The starting design was an 82-residue helical minibinder directed at a DUF2147 domain-containing protein from Allomuricauda.

Target sequence: MRSLMALAFFCLLLLKTHGQTKSTDITGTWLNDKEDAHVEIYQKGDDFFGKIVWLKEPNAPNGEPKTDQNNPTKSLRTRKIMGINIISDLSFDGKTWEDGKVYLPKKGKEADCSAELSEDHNSLALHITKLWFSTSVTWTRL

Starting binder sequence: SMFERMMETLARVAKGVRPLLPPEFRPELQEIYEYGKESVRENFEMLDDPGEIRSSFAQIYGFMLADIAELRQEAKEAAANQ

Co-folded model of the target and the binder:
Amino acid sequence: MRSLMALAFFCLLLLKTHGQTKSTDITGTWLNDKEDAHVEIYQKGDDFFGKIVWLKEPNAPNGEPKTDQNNPTKSLRTRKIMGINIISDLSFDGKTWEDGKVYLPKKGKEADCSAELSEDHNSLALHITKLWFSTSVTWTRL
Amino acid sequence: SMFERMMETLARVAKGVRPLLPPEFRPELQEIYEYGKESVRENFEMLDDPGEIRSSFAQIYGFMLADIAELRQEAKEAAANQ
Repeated sequence: MRSLMALAFFCLLLLKTHGQTKSTDITGTWLNDKEDAHVEIYQKGDDFFGKIVWLKEPNAPNGEPKTDQNNPTKSLRTRKIMGINIISDLSFDGKTWEDGKVYLPKKGKEADCSAELSEDHNSLALHITKLWFSTSVTWTRL
Repeated sequence: SMFERMMETLARVAKGVRPLLPPEFRPELQEIYEYGKESVRENFEMLDDPGEIRSSFAQIYGFMLADIAELRQEAKEAAANQ
């Protein structure tokens, strides 16, 4: 560790401890950044999707289940928020999940999405973009 | 409001640049400006925290200035090749 050979050995140790990321490593149940939903990420074909499986507040003030009432498509406004996909079409590129979409039911808005796992696979960084707007949020594995 | 001030900032830049461009390049300036305005709208619709909104606006503003600078360079090169 005191020479060029030691630096090369240290780099090899870093590669070994970080492991190889597999496409299915994104799957499982995640707590979103606002801590108000659990999202199950699953594979369908070659792509990855995420559906709401738990809500902190599943019912509207009138006691009925929350609906997707802000959706820009009128026929979808009566569907329950519980069980809808909010992540769609993520494609694994060997390191990250790219070219996805995220839907935000509270806003009735869709944006582009990519995802990156932490080294320990317990944090998921979501990069959300639309036009020149961009933001990143972190979901945690449950 | 922060939204109005941000929109006014973009408008002021576009207004100041427009007369510096040959007329044939002004439609592209308008497209850059519209893209910037829509980006600011998405900023306010997607974020709630004022600090995050300001940081995201700084990025939007930087992209707008970069695209304008590229457009002005293209116009300068087109004039030189006439």

All structures and outcomes were computed rather than measured, with each effect derived by comparing predicted interfaces.

Helices 2 and 3 of the binder lay against the target segment from Lys130 to Thr135. Binder residues Tyr35, Ser39, Ile60, Phe63 and Met64 gathered around the target's Trp132, while Asn43, Met46, Leu47 and Ser56 met its Phe133. Beside this nonpolar patch, the binder's Glu42, Glu45 and Asp48 formed salt bridges with target lysines. Each variant was made from, and compared with, the best design up to that point, termed the template.

## Variant 1: D67V

The D67V variant's predicted engagement with the target remained about steady. Asp67, on helix 3, only grazed the target's Trp132, whereas valine rested against it. The added nonpolar contact brought no evident benefit, and the starting design remained the template.

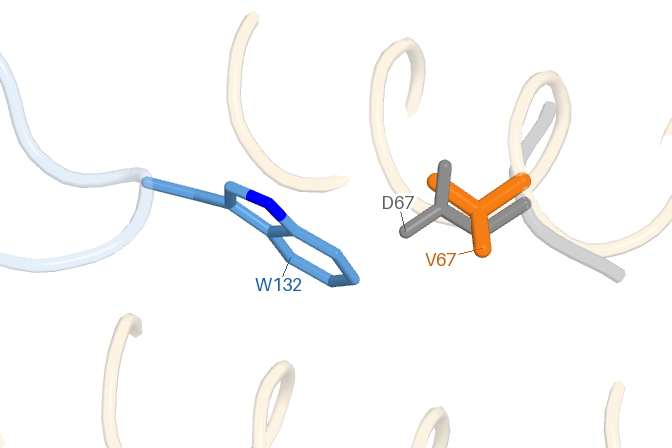
D67V beside target Trp132, with the old side chain in gray, the new one in orange and the target in blue. These views use one predicted model apiece and draw its polar contacts as dashes; the discussion ignores those that don't recur across predictions.

## Variant 2: E42D

The complex formed with the binder bearing E42D was predicted to be looser than with the template. Glu42, on helix 2, formed salt bridges with the target's Lys109 and Lys130. Aspartate kept the Lys130 bridge and touched Phe133 but, being one methylene shorter, no longer reached Lys109, which probably explained the decline.

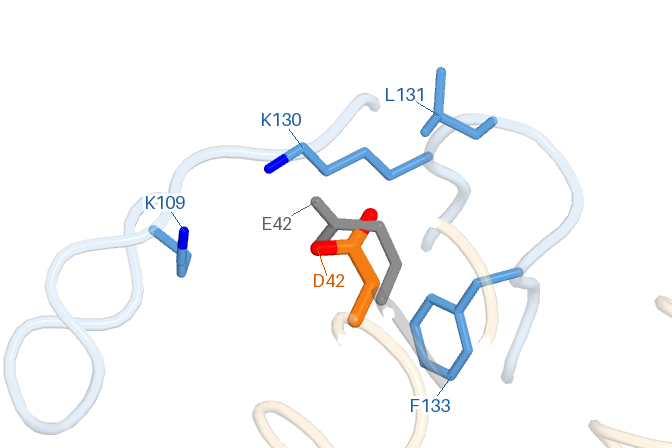
E42D with target Lys109, Lys130, Leu131 and Phe133.

## Variant 3: E42K

Introducing E42K was predicted to weaken binding greatly. The variant could not be placed reliably on the target, so its contacts were unknown. A positive charge where glutamate had paired with the target's Lys109 and Lys130 would plausibly turn attraction into repulsion.

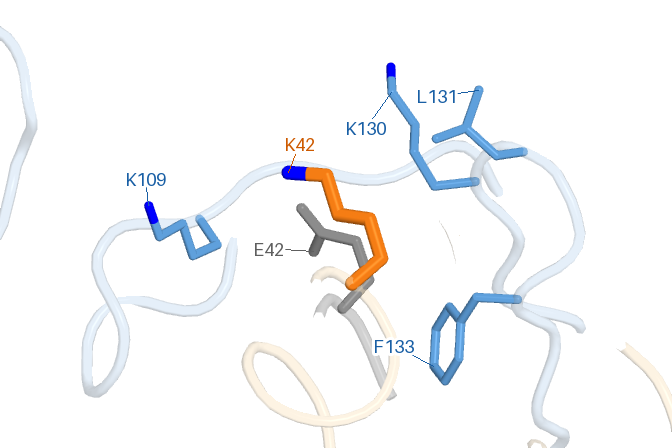
E42K with target Lys109, Lys130, Leu131 and Phe133.

## Variant 4: N43D+L47H

The N43D+L47H variant's modelled engagement faded sharply, and no dependable binding mode emerged. In the template, Asn43 on helix 2 and Leu47 in the following loop both lay against the target's Phe133, with Leu47 also meeting Thr135. Added charge and polarity may have suited that phenyl ring poorly, although the two substitutions could not be judged separately.

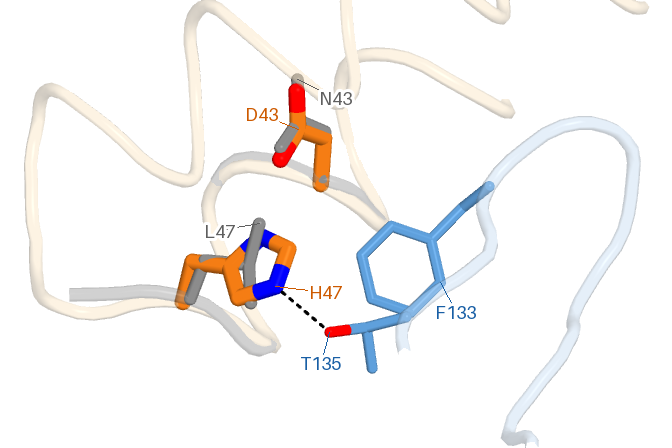
N43D+L47H with target Phe133 and Thr135.

## Variant 5: N43A

With N43A, the complex was predicted to be much tighter than with the template. Alanine kept the contact that asparagine had made with the target's Phe133, and its neighbours readjusted. Binder Ser39 and Glu42 gained contact with target Leu131, and binder Met46 exchanged target Leu104 for Lys130. Ser39 also lost its packing against Trp132, and Glu42 its salt bridge to Lys130.

A small, helix-favoring methyl group may have let helix 2 settle against the ring without burying a polar amide. This variant became the template.

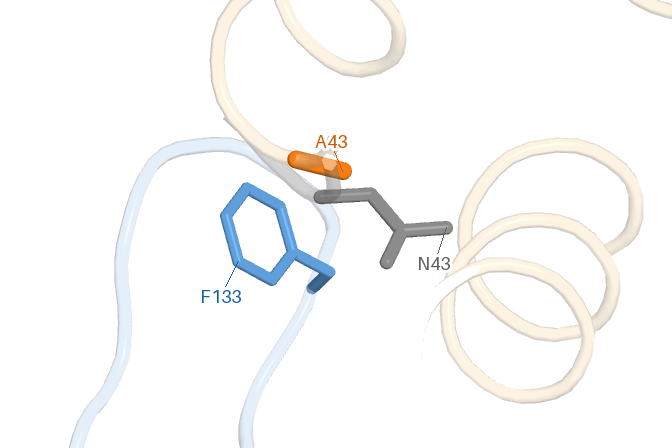
N43A beside target Phe133.

## Variant 6: F63W

Binding was predicted to improve when F63W was introduced. Both aromatic side chains, projecting from helix 3, lay against the target's Trp132, and the larger indole probably offered it a broader surface. Nearby, the target's Phe133 gained contact with binder Gln59 and lost it with Met46. F63W was carried forward.

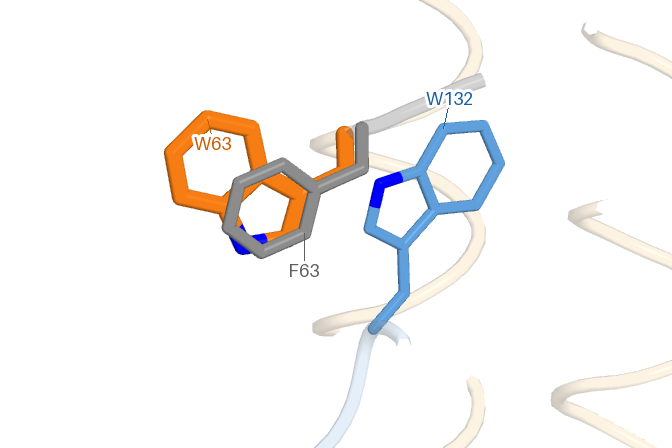
F63W beside target Trp132.

## Variant 7: E52V+S56A

The E52V+S56A variant's computed engagement intensified. On helix 3, Glu52 had hydrogen-bonded to the target's Thr135, which valine only brushed, while Ala56 preserved serine's contact with the target's Phe133. Removing a hydroxyl beside that ring may have helped, echoing N43A, but neither substitution was tested alone. Both entered the template.

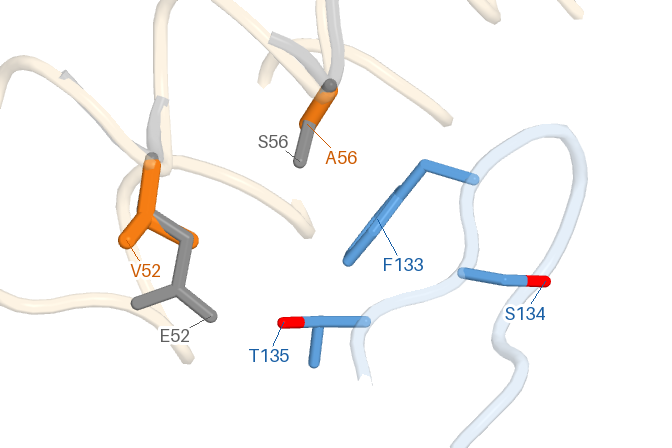
E52V+S56A with target Phe133, Ser134 and Thr135.

## Variant 8: Y35L+E42D

The complex bearing Y35L+E42D was predicted to be far looser than the template complex, and its geometry was uncertain. On helix 2, Tyr35 had covered the target's Leu131 and Trp132, and Glu42 had paired with its Lys109. E42D alone had been unfavorable in the starting design. Losing the aromatic ring may have added to the cost, but its share was not isolated.

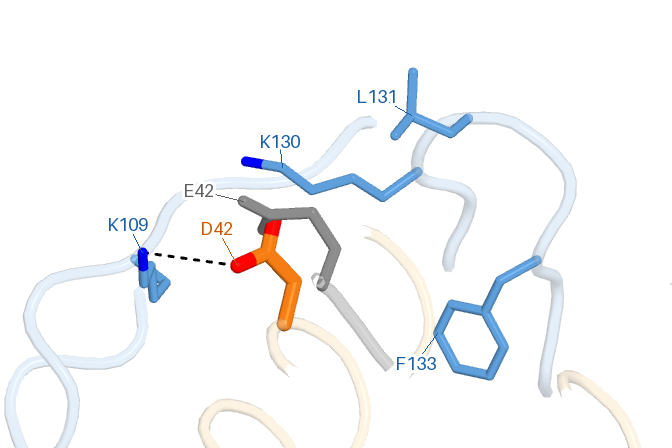
E42D with target Lys109, Lys130, Leu131 and Phe133.

## Variant 9: Q59M+I60F

With Q59M+I60F introduced, binding was expected to weaken severely. On helix 3, Gln59 had hydrogen-bonded to the backbone of the target's Ser134, and Ile60 had contacted both its Trp132 and Phe133. No reliable arrangement was obtained for the variant. Methionine lacks the amide for that bond and phenylalanine might crowd the two rings, so either could have been responsible.

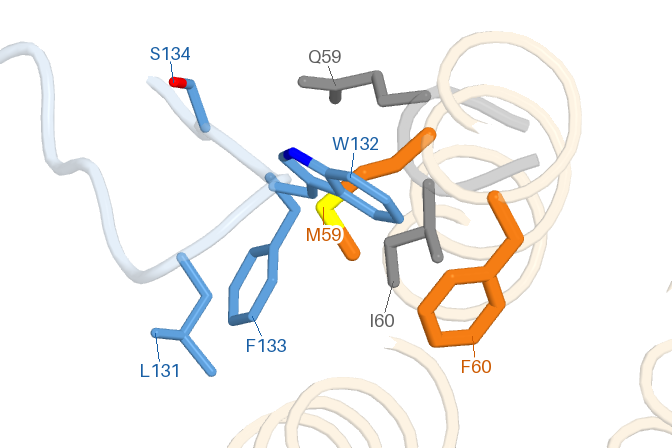
Q59M+I60F laid onto the template's pose, with target Leu131, Trp132, Phe133 and Ser134.

## Variant 10: M64L

The M64L variant's predicted engagement fell steeply. Met64, on helix 3, had rested against the target's Trp132, and with leucine the binder had no well-defined position. Since both side chains are hydrophobic, shape was the likelier cause: leucine's forked end may have fitted poorly where the flexible methionine had lain.

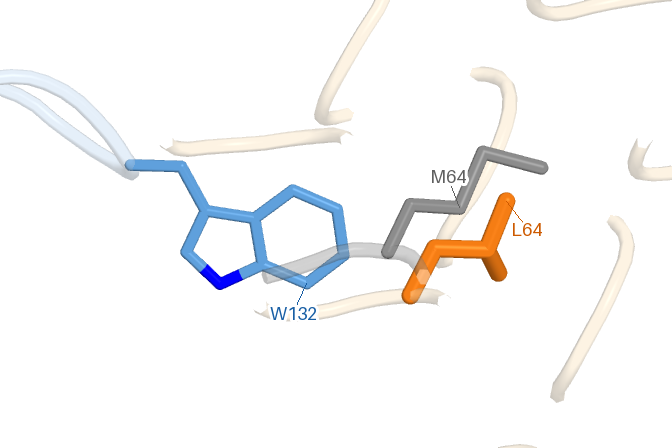
M64L overlaid on the template's pose, beside target Trp132.

## Variant 11: I32L

The binder bearing I32L was predicted to form a much looser complex than the template did. Ile32, on helix 2, made only marginal contact with the target's Trp132, yet the leucine variant could not be positioned with confidence. The interface contacts did not explain this result.

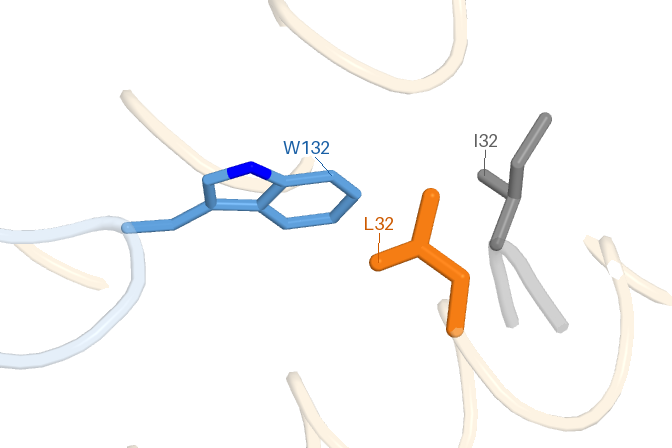
I32L overlaid on the template's pose, beside target Trp132.

## Variant 12: I60A

Introducing I60A weakened predicted binding markedly. Isoleucine had reached from helix 3 to both Trp132 and Phe133 of the target, whereas alanine scarcely reached Trp132 and lost Phe133. The truncation probably left a gap at the hydrophobic centre of the interface.

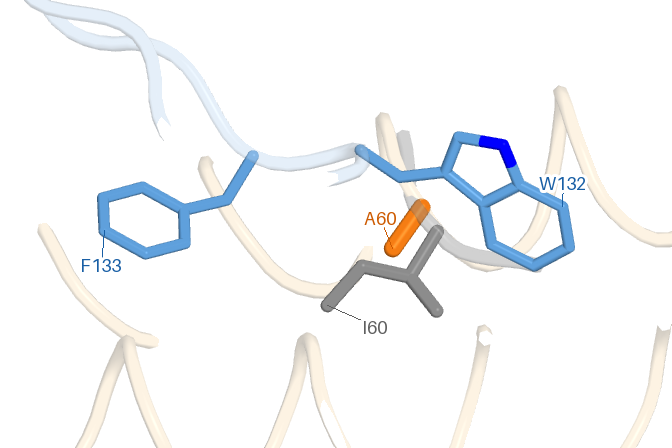
I60A with target Trp132 and Phe133.

## Variant 13: E42F

The E42F variant's modelled engagement faded greatly. Phenylalanine spread across the target's Leu104, Lys109, Ala111, Lys130 and Phe133, but could not replace glutamate's salt bridge to Lys109. That lysine also lost its bridge to binder Glu45 and its contact with Met46, which now touched the target's Lys107 and Ile128, respectively. The new nonpolar contacts apparently did not compensate for the lost charge pairing, consistent with the other substitutions at position 42.

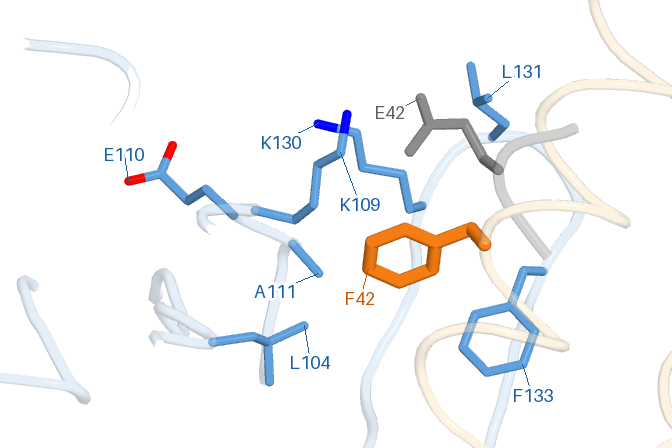
E42F with target residues including Leu104, Lys109, Ala111, Lys130 and Phe133.

## Variant 14: A43V+W63N

The complex carrying A43V+W63N was computed to be looser than with the template. Val43 still met the target's Phe133, and Asn63 touched its Trp132 and hydrogen-bonded to that residue's backbone. Binder Gln59 gained a hydrogen bond to target Ser134, and Asp67 a contact with Trp132. These gains may have been outweighed by loss of the indole at position 63, extra bulk at position 43, or both.

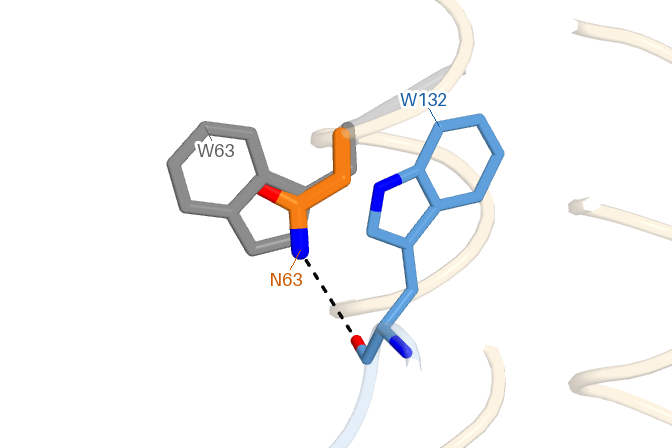
W63N beside target Trp132.

## Variant 15: G36Y+D67S

Binding was predicted to weaken drastically on introducing G36Y+D67S. Gly36 on helix 2 and Asp67 on helix 3 had each only skimmed the target's Trp132, and the variant yielded no trustworthy placement. A tyrosine may not have fitted in the space left by glycine, although a contribution from D67S could not be excluded.

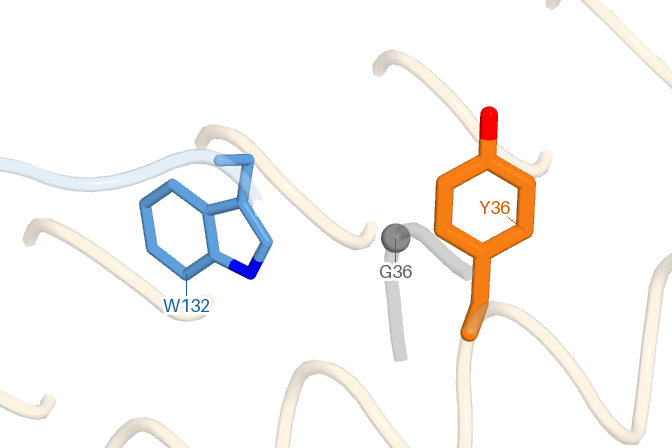
G36Y beside target Trp132.

## Variant 16: M64F

The M64F variant's predicted engagement was essentially unchanged. Phenylalanine lay against the target's Trp132, as methionine had. Taken with M64L, this suggested that the site accommodated a flat ring or a flexible chain better than a branched aliphatic one. The template kept Met64.

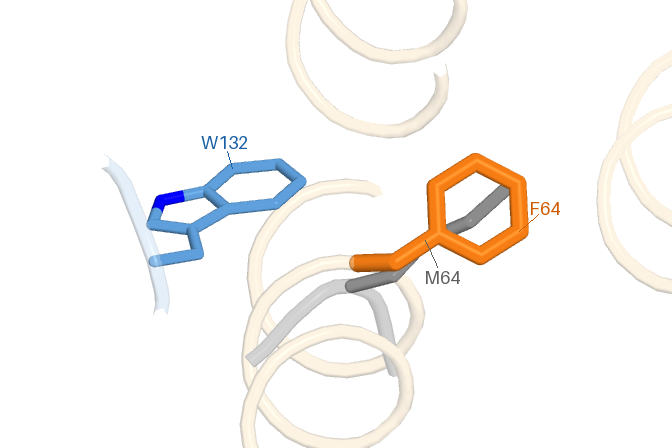
M64F beside target Trp132.

## Variant 17: I32V

With I32V, the complex was predicted to be far looser than with the template, and its arrangement was unresolved. As with I32L, the glancing contact between Ile32 and the target's Trp132 did not account for the loss. Isoleucine may instead have supported the binder's own helical packing, though this remained conjecture.

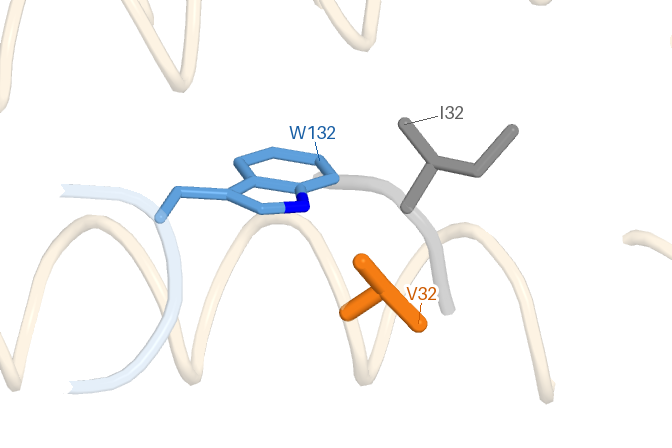
I32V overlaid on the template's pose, beside target Trp132.

## Final design and target preferences

The best design overall was variant 7, which carried N43A+E52V+S56A+F63W and was predicted to bind far better than the starting design, with a confidently modelled interface.

Final binder sequence: SMFERMMETLARVAKGVRPLLPPEFRPELQEIYEYGKESVREAFEMLDDPGVIRSAFAQIYGWMLADIAELRQEAKEAAANQ

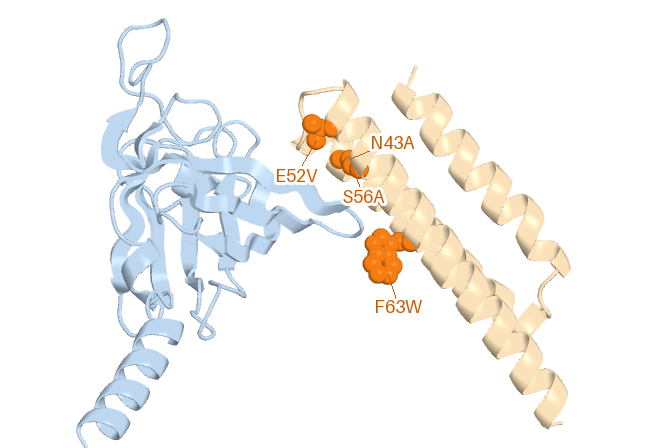
The whole final complex, with the target in pale blue, the binder in pale orange and side chains that differ from the start as orange spheres.

The predictions favored a closely fitted, largely nonpolar surface around the target's Trp132 and Phe133. Trp132 was best served by binder Tyr35, Ile60, tryptophan at position 63 and methionine or phenylalanine at 64, with Ser39 hydrogen-bonding to its backbone. Phe133 was best matched by a small alanine at position 43, accompanied by Met46, Leu47, Ala56 and Ile60, while Gln59 bonded to the adjacent target backbone. The target's lysines called for acidic partners, notably a full-length glutamate at position 42 reaching Lys109, with Glu45 sharing that lysine and Asp48 pairing with Lys107.

The predictions disfavored shortening Glu42 or removing or reversing its charge, truncating Ile60, placing leucine at position 64, and even conservative replacement of Ile32. Paired substitutions also suggested caution with added polarity near the target's Phe133 and added bulk at binder positions 36, 43 and 60. Matching shape and charge appeared to matter more than simply adding contacts.